The target is a putative transcriptional regulator from Pseudomonadota, or possibly one domain of it. Its site is a largely helical surface in the N-terminal half of the chain, where aromatic and aliphatic side chains lie alongside acidic ones.

Target sequence: MINYQNLKNFDAAEYLETKEDVLLFLNEAFSSRDTDHIVSAVESVLRSKPVRAMQGSGGNLKNVEQTFGEDRKPTLQTLICIAEALNSQLGLFPTDCTGAIS

The binder is a nanobody, with this starting sequence: QVQLQESGGGLVQPGGSLRLSCAASGFISPVLPSNWVRQAPGEGREWVSSIVGARASTYYADSVKGRFTIARDNVKNTLYLLMDSLKSDDTAVYYCARATFDSSRGGEWRDSWGQGTQVTVSS

Predicted structure:
Amino acid sequence: MINYQNLKNFDAAEYLETKEDVLLFLNEAFSSRDTDHIVSAVESVLRSKPVRAMQGSGGNLKNVEQTFGEDRKPTLQTLICIAEALNSQLGLFPTDCTGAIS
Amino acid sequence: QVQLQESGGGLVQPGGSLRLSCAASGFISPVLPSNWVRQAPGEGREWVSSIVGARASTYYADSVKGRFTIARDNVKNTLYLLMDSLKSDDTAVYYCARATFDSSRGGEWRDSWGQGTQVTVSS
């Protein structure tokens, strides 16, 4: 059960429970066009349960920290590794007239 | 700074229905929890309902289960609470509480609350 009594101390990573949650969360951050938002989302994903499971011994992301740049920030290489581990790929999509992504 | 604005409250007779809306002025992630919380006069805040995750899992307080329905529209960034079979003890100010991203401080997630909308159930 989600604890709704503690609404001031929020860590987004705690709510990313599935691969589908991770993918939606990342794609929404990309749509924001805000680099701070995108970096924060990648950092949250790296702390999330499904992605941390991939960072363990034998996991597809066990060496993901080697892709970090200066100040231990995620890089484009970090994103490529995460996408591959999630059986996904990075891409560019035209903005459609409805603005909907479903 | 993302602002949340509730609407749709009002005066209604017992057994009536209302639909509450919560519009966001900025970016909202539907993966993160979206909540309705209410406060009756002289009482503390009471959690009512939540919707969370890519699969839109819903949760309800026992006091409203079967009568209220939480929903979201991810295109409009709007949260809804459909209230049926309203009772006098549902009278309260209803608040929307959603996680919002605040880039003004180097990027952090915060719980944000709307101003609330009054629901009054009386004969």

Every structure and effect on binding described here comes from computation, and none has been measured.

In the starting model, the nanobody's CDR1 and CDR3 loops share a hydrophobic patch formed by target Phe10, Ala12, Tyr15 and Phe25. CDR3 also reaches the target helix carrying His37 and Ser40, CDR2 meets the target's Glu20 and Asp21, and the framework touches its Tyr4 and Leu7. Each variant adds one nanobody mutation to the running best, initially the starting design, and is compared with it.

Trp109→Met, in CDR3, lowers predicted affinity. The tryptophan lies against target Phe10, Ala12, Phe25 and His37, whereas the methionine variant cannot be placed on the target with confidence. A flexible chain may be a poor substitute for a flat ring among these aromatic neighbours.

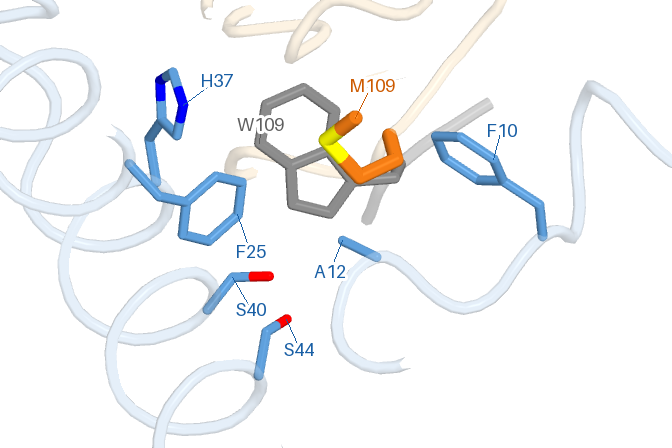
Trp109→Met, with the old side chain in gray, the new one in orange, and target residues including Phe10, Phe25 and His37 in blue. Only one of the repeated predictions is pictured each time, with dashes for its possible hydrogen bonds; the text goes by what most predictions agree on, which may be fewer bonds.

Ser29→Asn, in CDR1, is predicted to be advantageous. Serine simply rests against target Phe25, while asparagine keeps that contact and adds a hydrogen bond to the same residue's backbone. The longer side chain probably brings an amide donor within reach of the main chain. This variant becomes the running best.

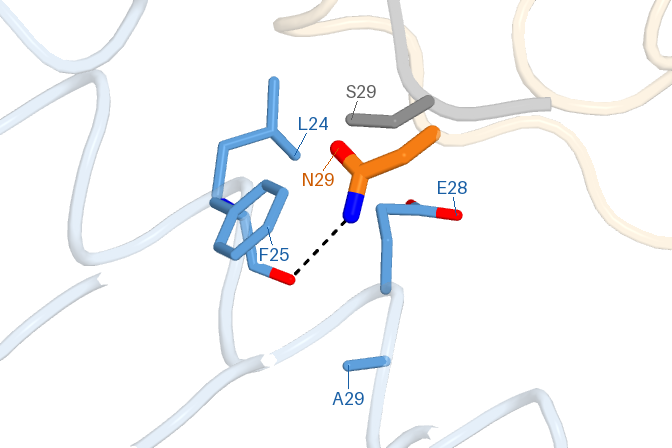
Ser29→Asn beside target Leu24, Phe25, Glu28 and Ala29.

With Pro33→Val in CDR1, predicted binding is reduced. Proline touches target Phe10 and Tyr15, but valine retains only Tyr15, and nanobody Asp111 loses contact with target Leu7. Because proline restricts the backbone, it may hold the loop in shape as well as fitting against the rings.

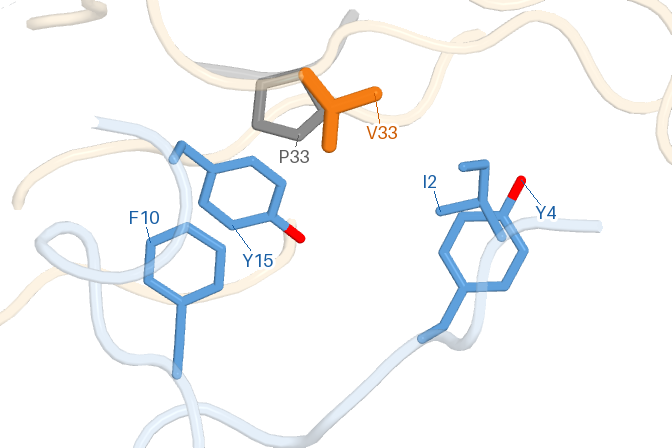
Pro33→Val with target Ile2, Tyr4, Phe10 and Tyr15.

Predicted affinity is lower for Phe101→His in CDR3. Phenylalanine spans target Asp36, His37 and Ser40. Histidine gives up Asp36, and a new contact between framework Arg45 and target Tyr4 does not compensate. The smaller, more polar ring seems to cover this stretch of helix less well.

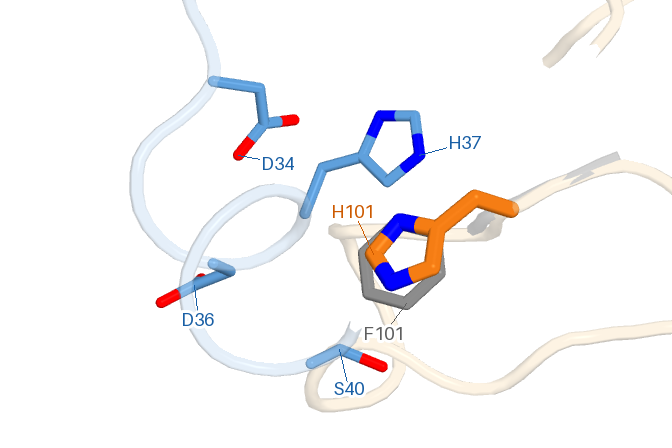
Phe101→His near target Asp34, Asp36, His37 and Ser40.

Phe101→Asn, at the same position, is predicted to be highly damaging. Asparagine touches target His37 and forms a hydrogen bond to Ser40, but the Asp36 contact disappears, and nanobody Pro30 parts from target Leu24. Taken with histidine, this suggests that broad ring contact matters more here than an added hydrogen bond.

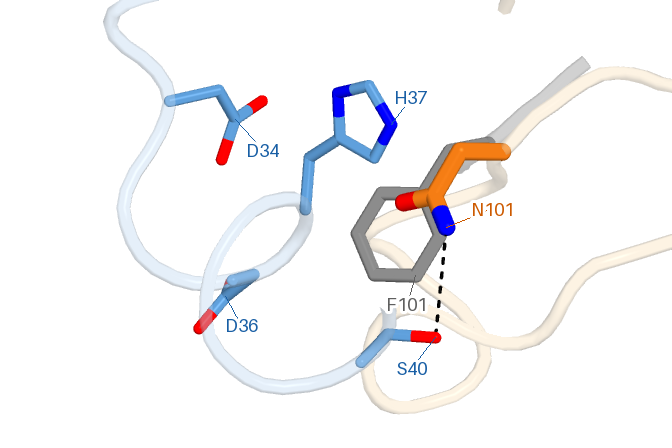
Phe101→Asn near target Asp34, Asp36, His37 and Ser40.

Leu32→Phe, in CDR1, greatly reduces predicted binding. Leucine sits among target Phe10, Ala12, Tyr15 and Phe25, at the heart of the hydrophobic patch. The variant yields no reliable model of the complex, so the cause is uncertain, but a larger, rigid ring may not fit where the branched chain does.

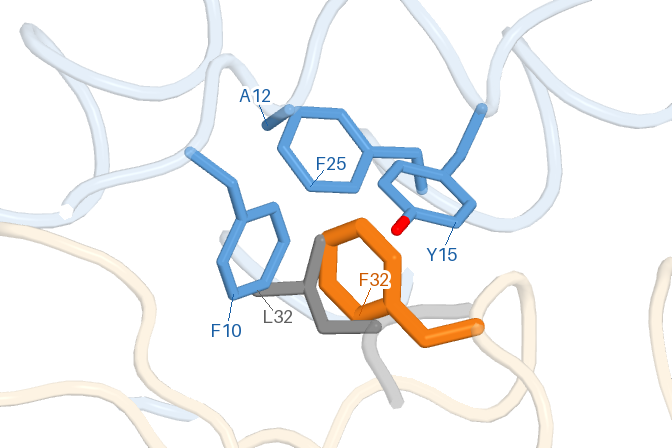
Leu32→Phe among target Phe10, Ala12, Tyr15 and Phe25.

For Asn29→Asp in CDR1, predicted affinity is lower. Aspartate contacts target Phe25 and Glu28 but loses asparagine's hydrogen bond to the Phe25 backbone. The side chains are almost identical in shape, which points to chemistry: a carboxylate has no hydrogen to donate, and its charge may be unwelcome next to the target's glutamate.

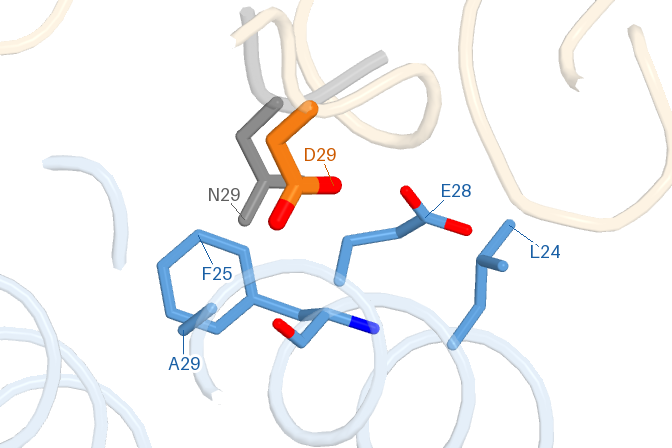
Asn29→Asp beside target Leu24, Phe25, Glu28 and Ala29.

The CDR3 mutation Trp109→Leu gives much lower predicted affinity. Tryptophan bridges the target's hydrophobic patch and His37, but with leucine the bound arrangement is too uncertain to interpret. As with methionine, hydrophobic character alone appears insufficient at this position.

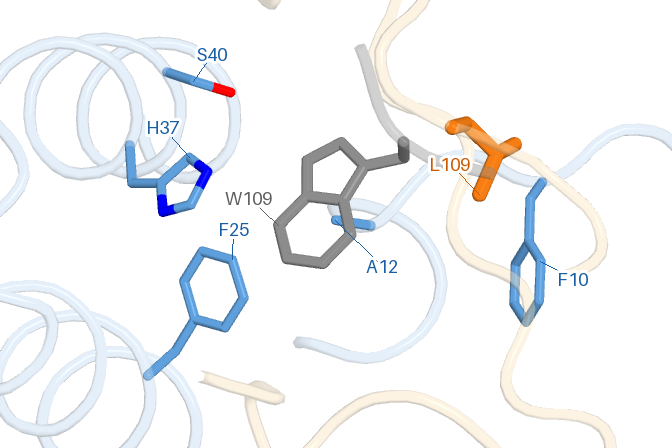
Trp109→Leu with target Phe10, Ala12, Phe25, His37 and Ser40.

Arg55→Ser, in CDR2, is predicted to be tolerated, with essentially no change in binding. Arginine forms a salt bridge with target Glu20, whereas serine makes no lasting contact, and nanobody Ala54 also loses its packing against target Asp21. The salt bridge may contribute little overall, as is common when water competes for both charges. With no gain, the running best keeps arginine.

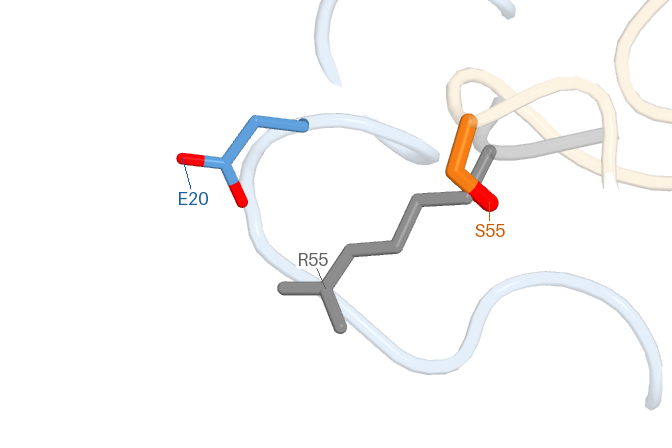
Arg55→Ser and target Glu20.

Predicted binding is improved by Asp111→Leu in CDR3. Aspartate lies against target Leu7, which leucine only grazes, and nanobody Leu32 loses contact with target Phe10. These contacts do not explain the gain. One possibility is that it helps to remove a negative charge from beside a hydrophobic part of an acidic target. Leu111 joins Asn29 in the running best.

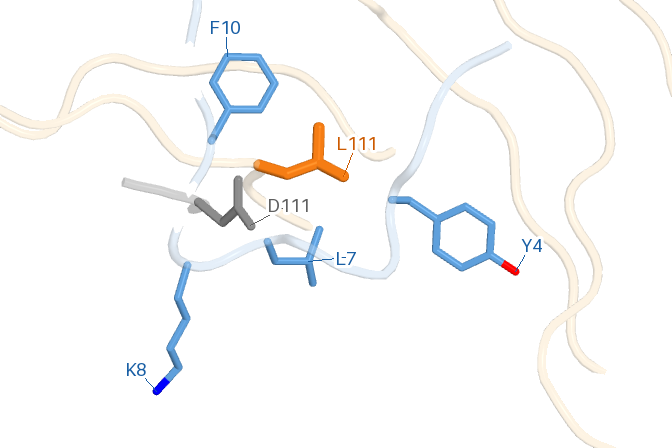
Asp111→Leu near target Tyr4, Leu7, Lys8 and Phe10.

Ala99→Pro, at the base of CDR3, leaves predicted binding about the same. Both residues touch target Phe10, and nanobody Leu32 regains its contact with that ring. Either compact, nonpolar residue seems to serve, and alanine stays.

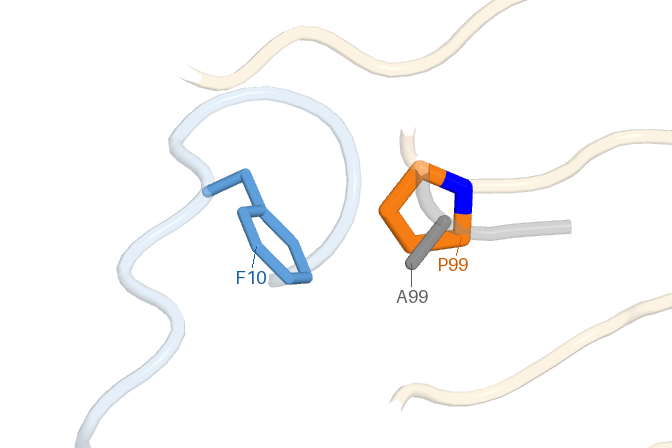
Ala99→Pro and target Phe10.

In CDR2, Ala54→Val is predicted to be severely damaging. Alanine nestles against target Glu20, Asp21 and Leu24, with a hydrogen bond from its backbone to Asp21. Valine keeps only the Leu24 contact, and nanobody Pro30 separates from that leucine. Contacts gained by nanobody Asn29, Leu32 and Asn35 do not offset this. The branched side chain probably prevents the loop from approaching the helix closely enough to form the hydrogen bond.

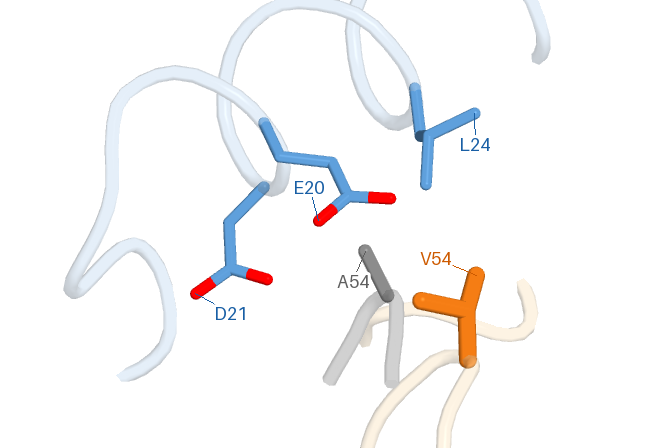
Ala54→Val beside target Glu20, Asp21 and Leu24.

With Leu111→Arg in CDR3, predicted binding is essentially unchanged. In place of leucine's glancing contact with target Leu7, arginine lies against target Tyr4 and hydrogen bonds to the backbone of Asn3 and Tyr4. Nanobody Tyr59 also reaches target Ile2. That such different side chains fare alike fits the idea that losing aspartate is what helps here. The running best retains leucine.

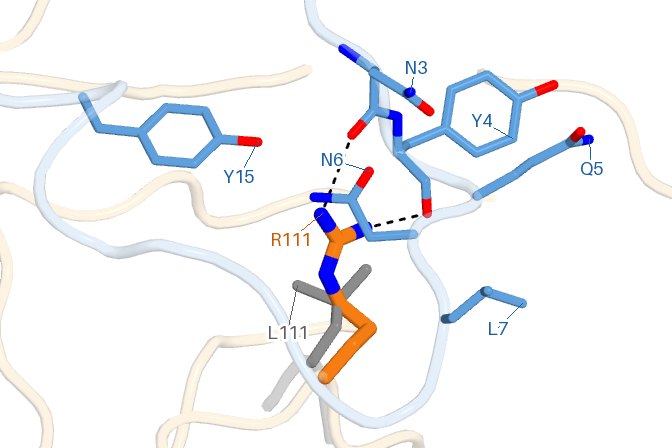
Leu111→Arg with target residues including Asn3, Tyr4 and Leu7.

Predicted affinity falls sharply with Val31→Trp in CDR1. Valine fits against target Asp21, Leu24 and Phe25, while tryptophan touches Leu24 and Glu28. Although some contacts appear elsewhere, nanobody Pro30 loses target Leu24, nanobody Leu32 loses target Tyr15, and the salt bridge from Arg55 to target Glu20 breaks. Such scattered changes suggest that the bulky ring shifts how the nanobody sits.

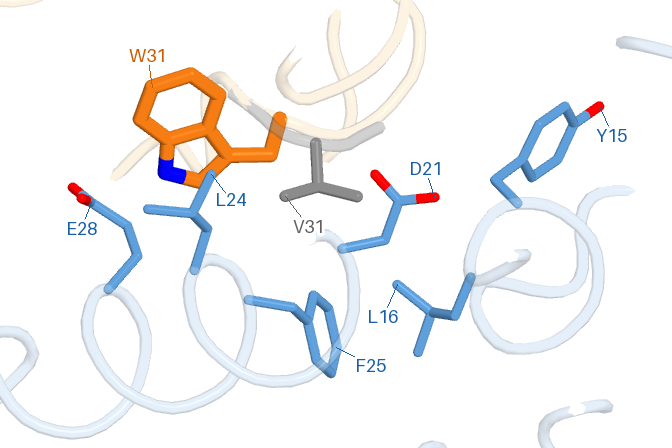
Val31→Trp among target residues including Asp21, Leu24, Phe25 and Glu28.

Asn29→Asp, now made in the running best that carries Leu111, again reduces predicted binding. Aspartate touches target Phe25 and Glu28 as before, and lacks asparagine's bond to the Phe25 backbone. The preference for the neutral amide holds in both backgrounds.

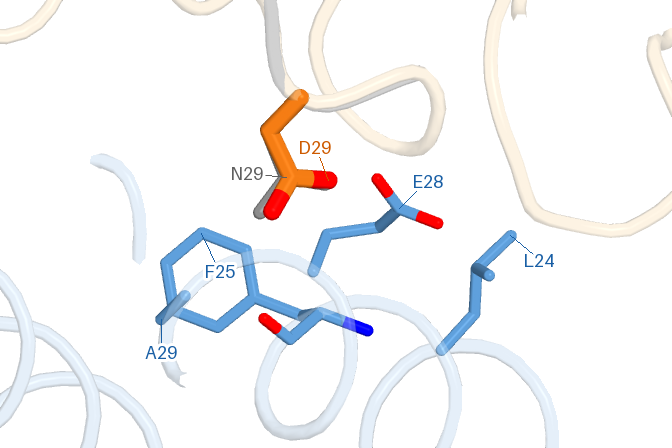
Asn29→Asp with target Leu24, Phe25, Glu28 and Ala29.

For Trp109→Phe in CDR3, predicted affinity is higher. Phenylalanine preserves tryptophan's contacts with target Phe10, Ala12, Phe25 and His37, and extends them to Ser40 and Ala41. Nanobody Val52 gains target Tyr15 as nanobody Leu32 loses it, and Pro30 in CDR1 leaves target Leu24. Given the results for methionine and leucine, the pocket seems to prefer an aromatic ring, and the smaller one may settle more deeply. The mutation is carried forward.

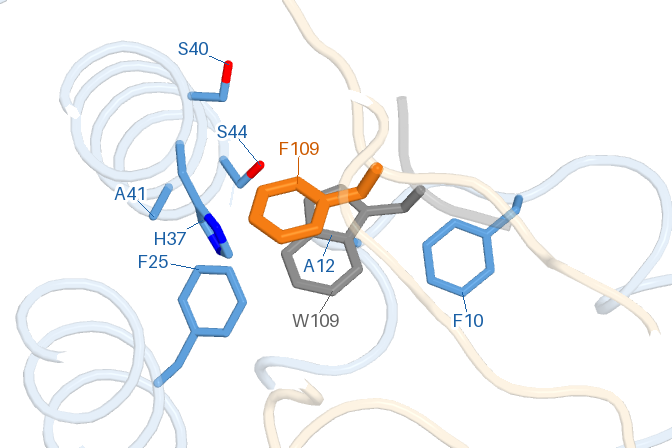
Trp109→Phe among target residues including Phe10, Phe25, His37, Ser40 and Ala41.

The best design overall combines Ser29→Asn, Asp111→Leu and Trp109→Phe. Its predicted affinity is much higher than that of the starting nanobody, and its interface is modelled with confidence.

Final sequence: QVQLQESGGGLVQPGGSLRLSCAASGFINPVLPSNWVRQAPGEGREWVSSIVGARASTYYADSVKGRFTIARDNVKNTLYLLMDSLKSDDTAVYYCARATFDSSRGGEFRLSWGQGTQVTVSS

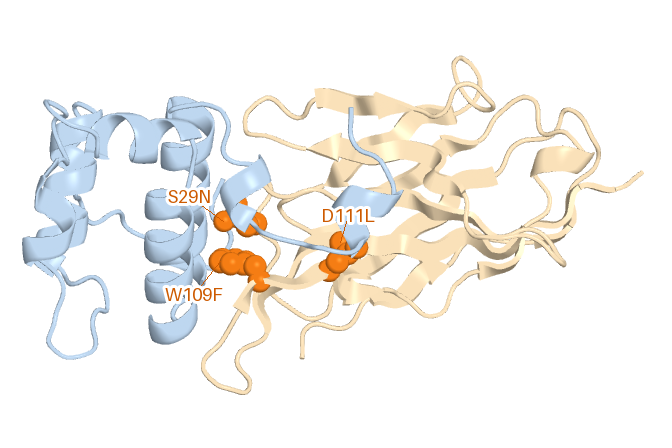
The final complex, with the target in pale blue, the nanobody in pale orange, and side chains that differ from the start as orange spheres.

Against this target, the predictions favor a closely fitted hydrophobic core around the target's Phe10, Ala12, Tyr15 and Phe25. On the nanobody, that means an aromatic ring at position 109, with phenylalanine preferred to tryptophan, together with leucine at 32 and proline at 33. Around this core, they favor phenylalanine at 101 to cover the neighbouring helix, asparagine at 29 to bond with the backbone of target Phe25, and the compact Val31 and Ala54 near target Asp21 and Leu24.

Other nanobody positions are more forgiving: 111 does better with leucine or arginine than with aspartate, 55 can give up its salt bridge, and 99 accepts alanine or proline. The choices to avoid, for predicted binding, are extra bulk at 31, 32 or 54, aspartate at 29 or 111, smaller polar side chains at 101, valine at 33, and non-aromatic side chains at 109.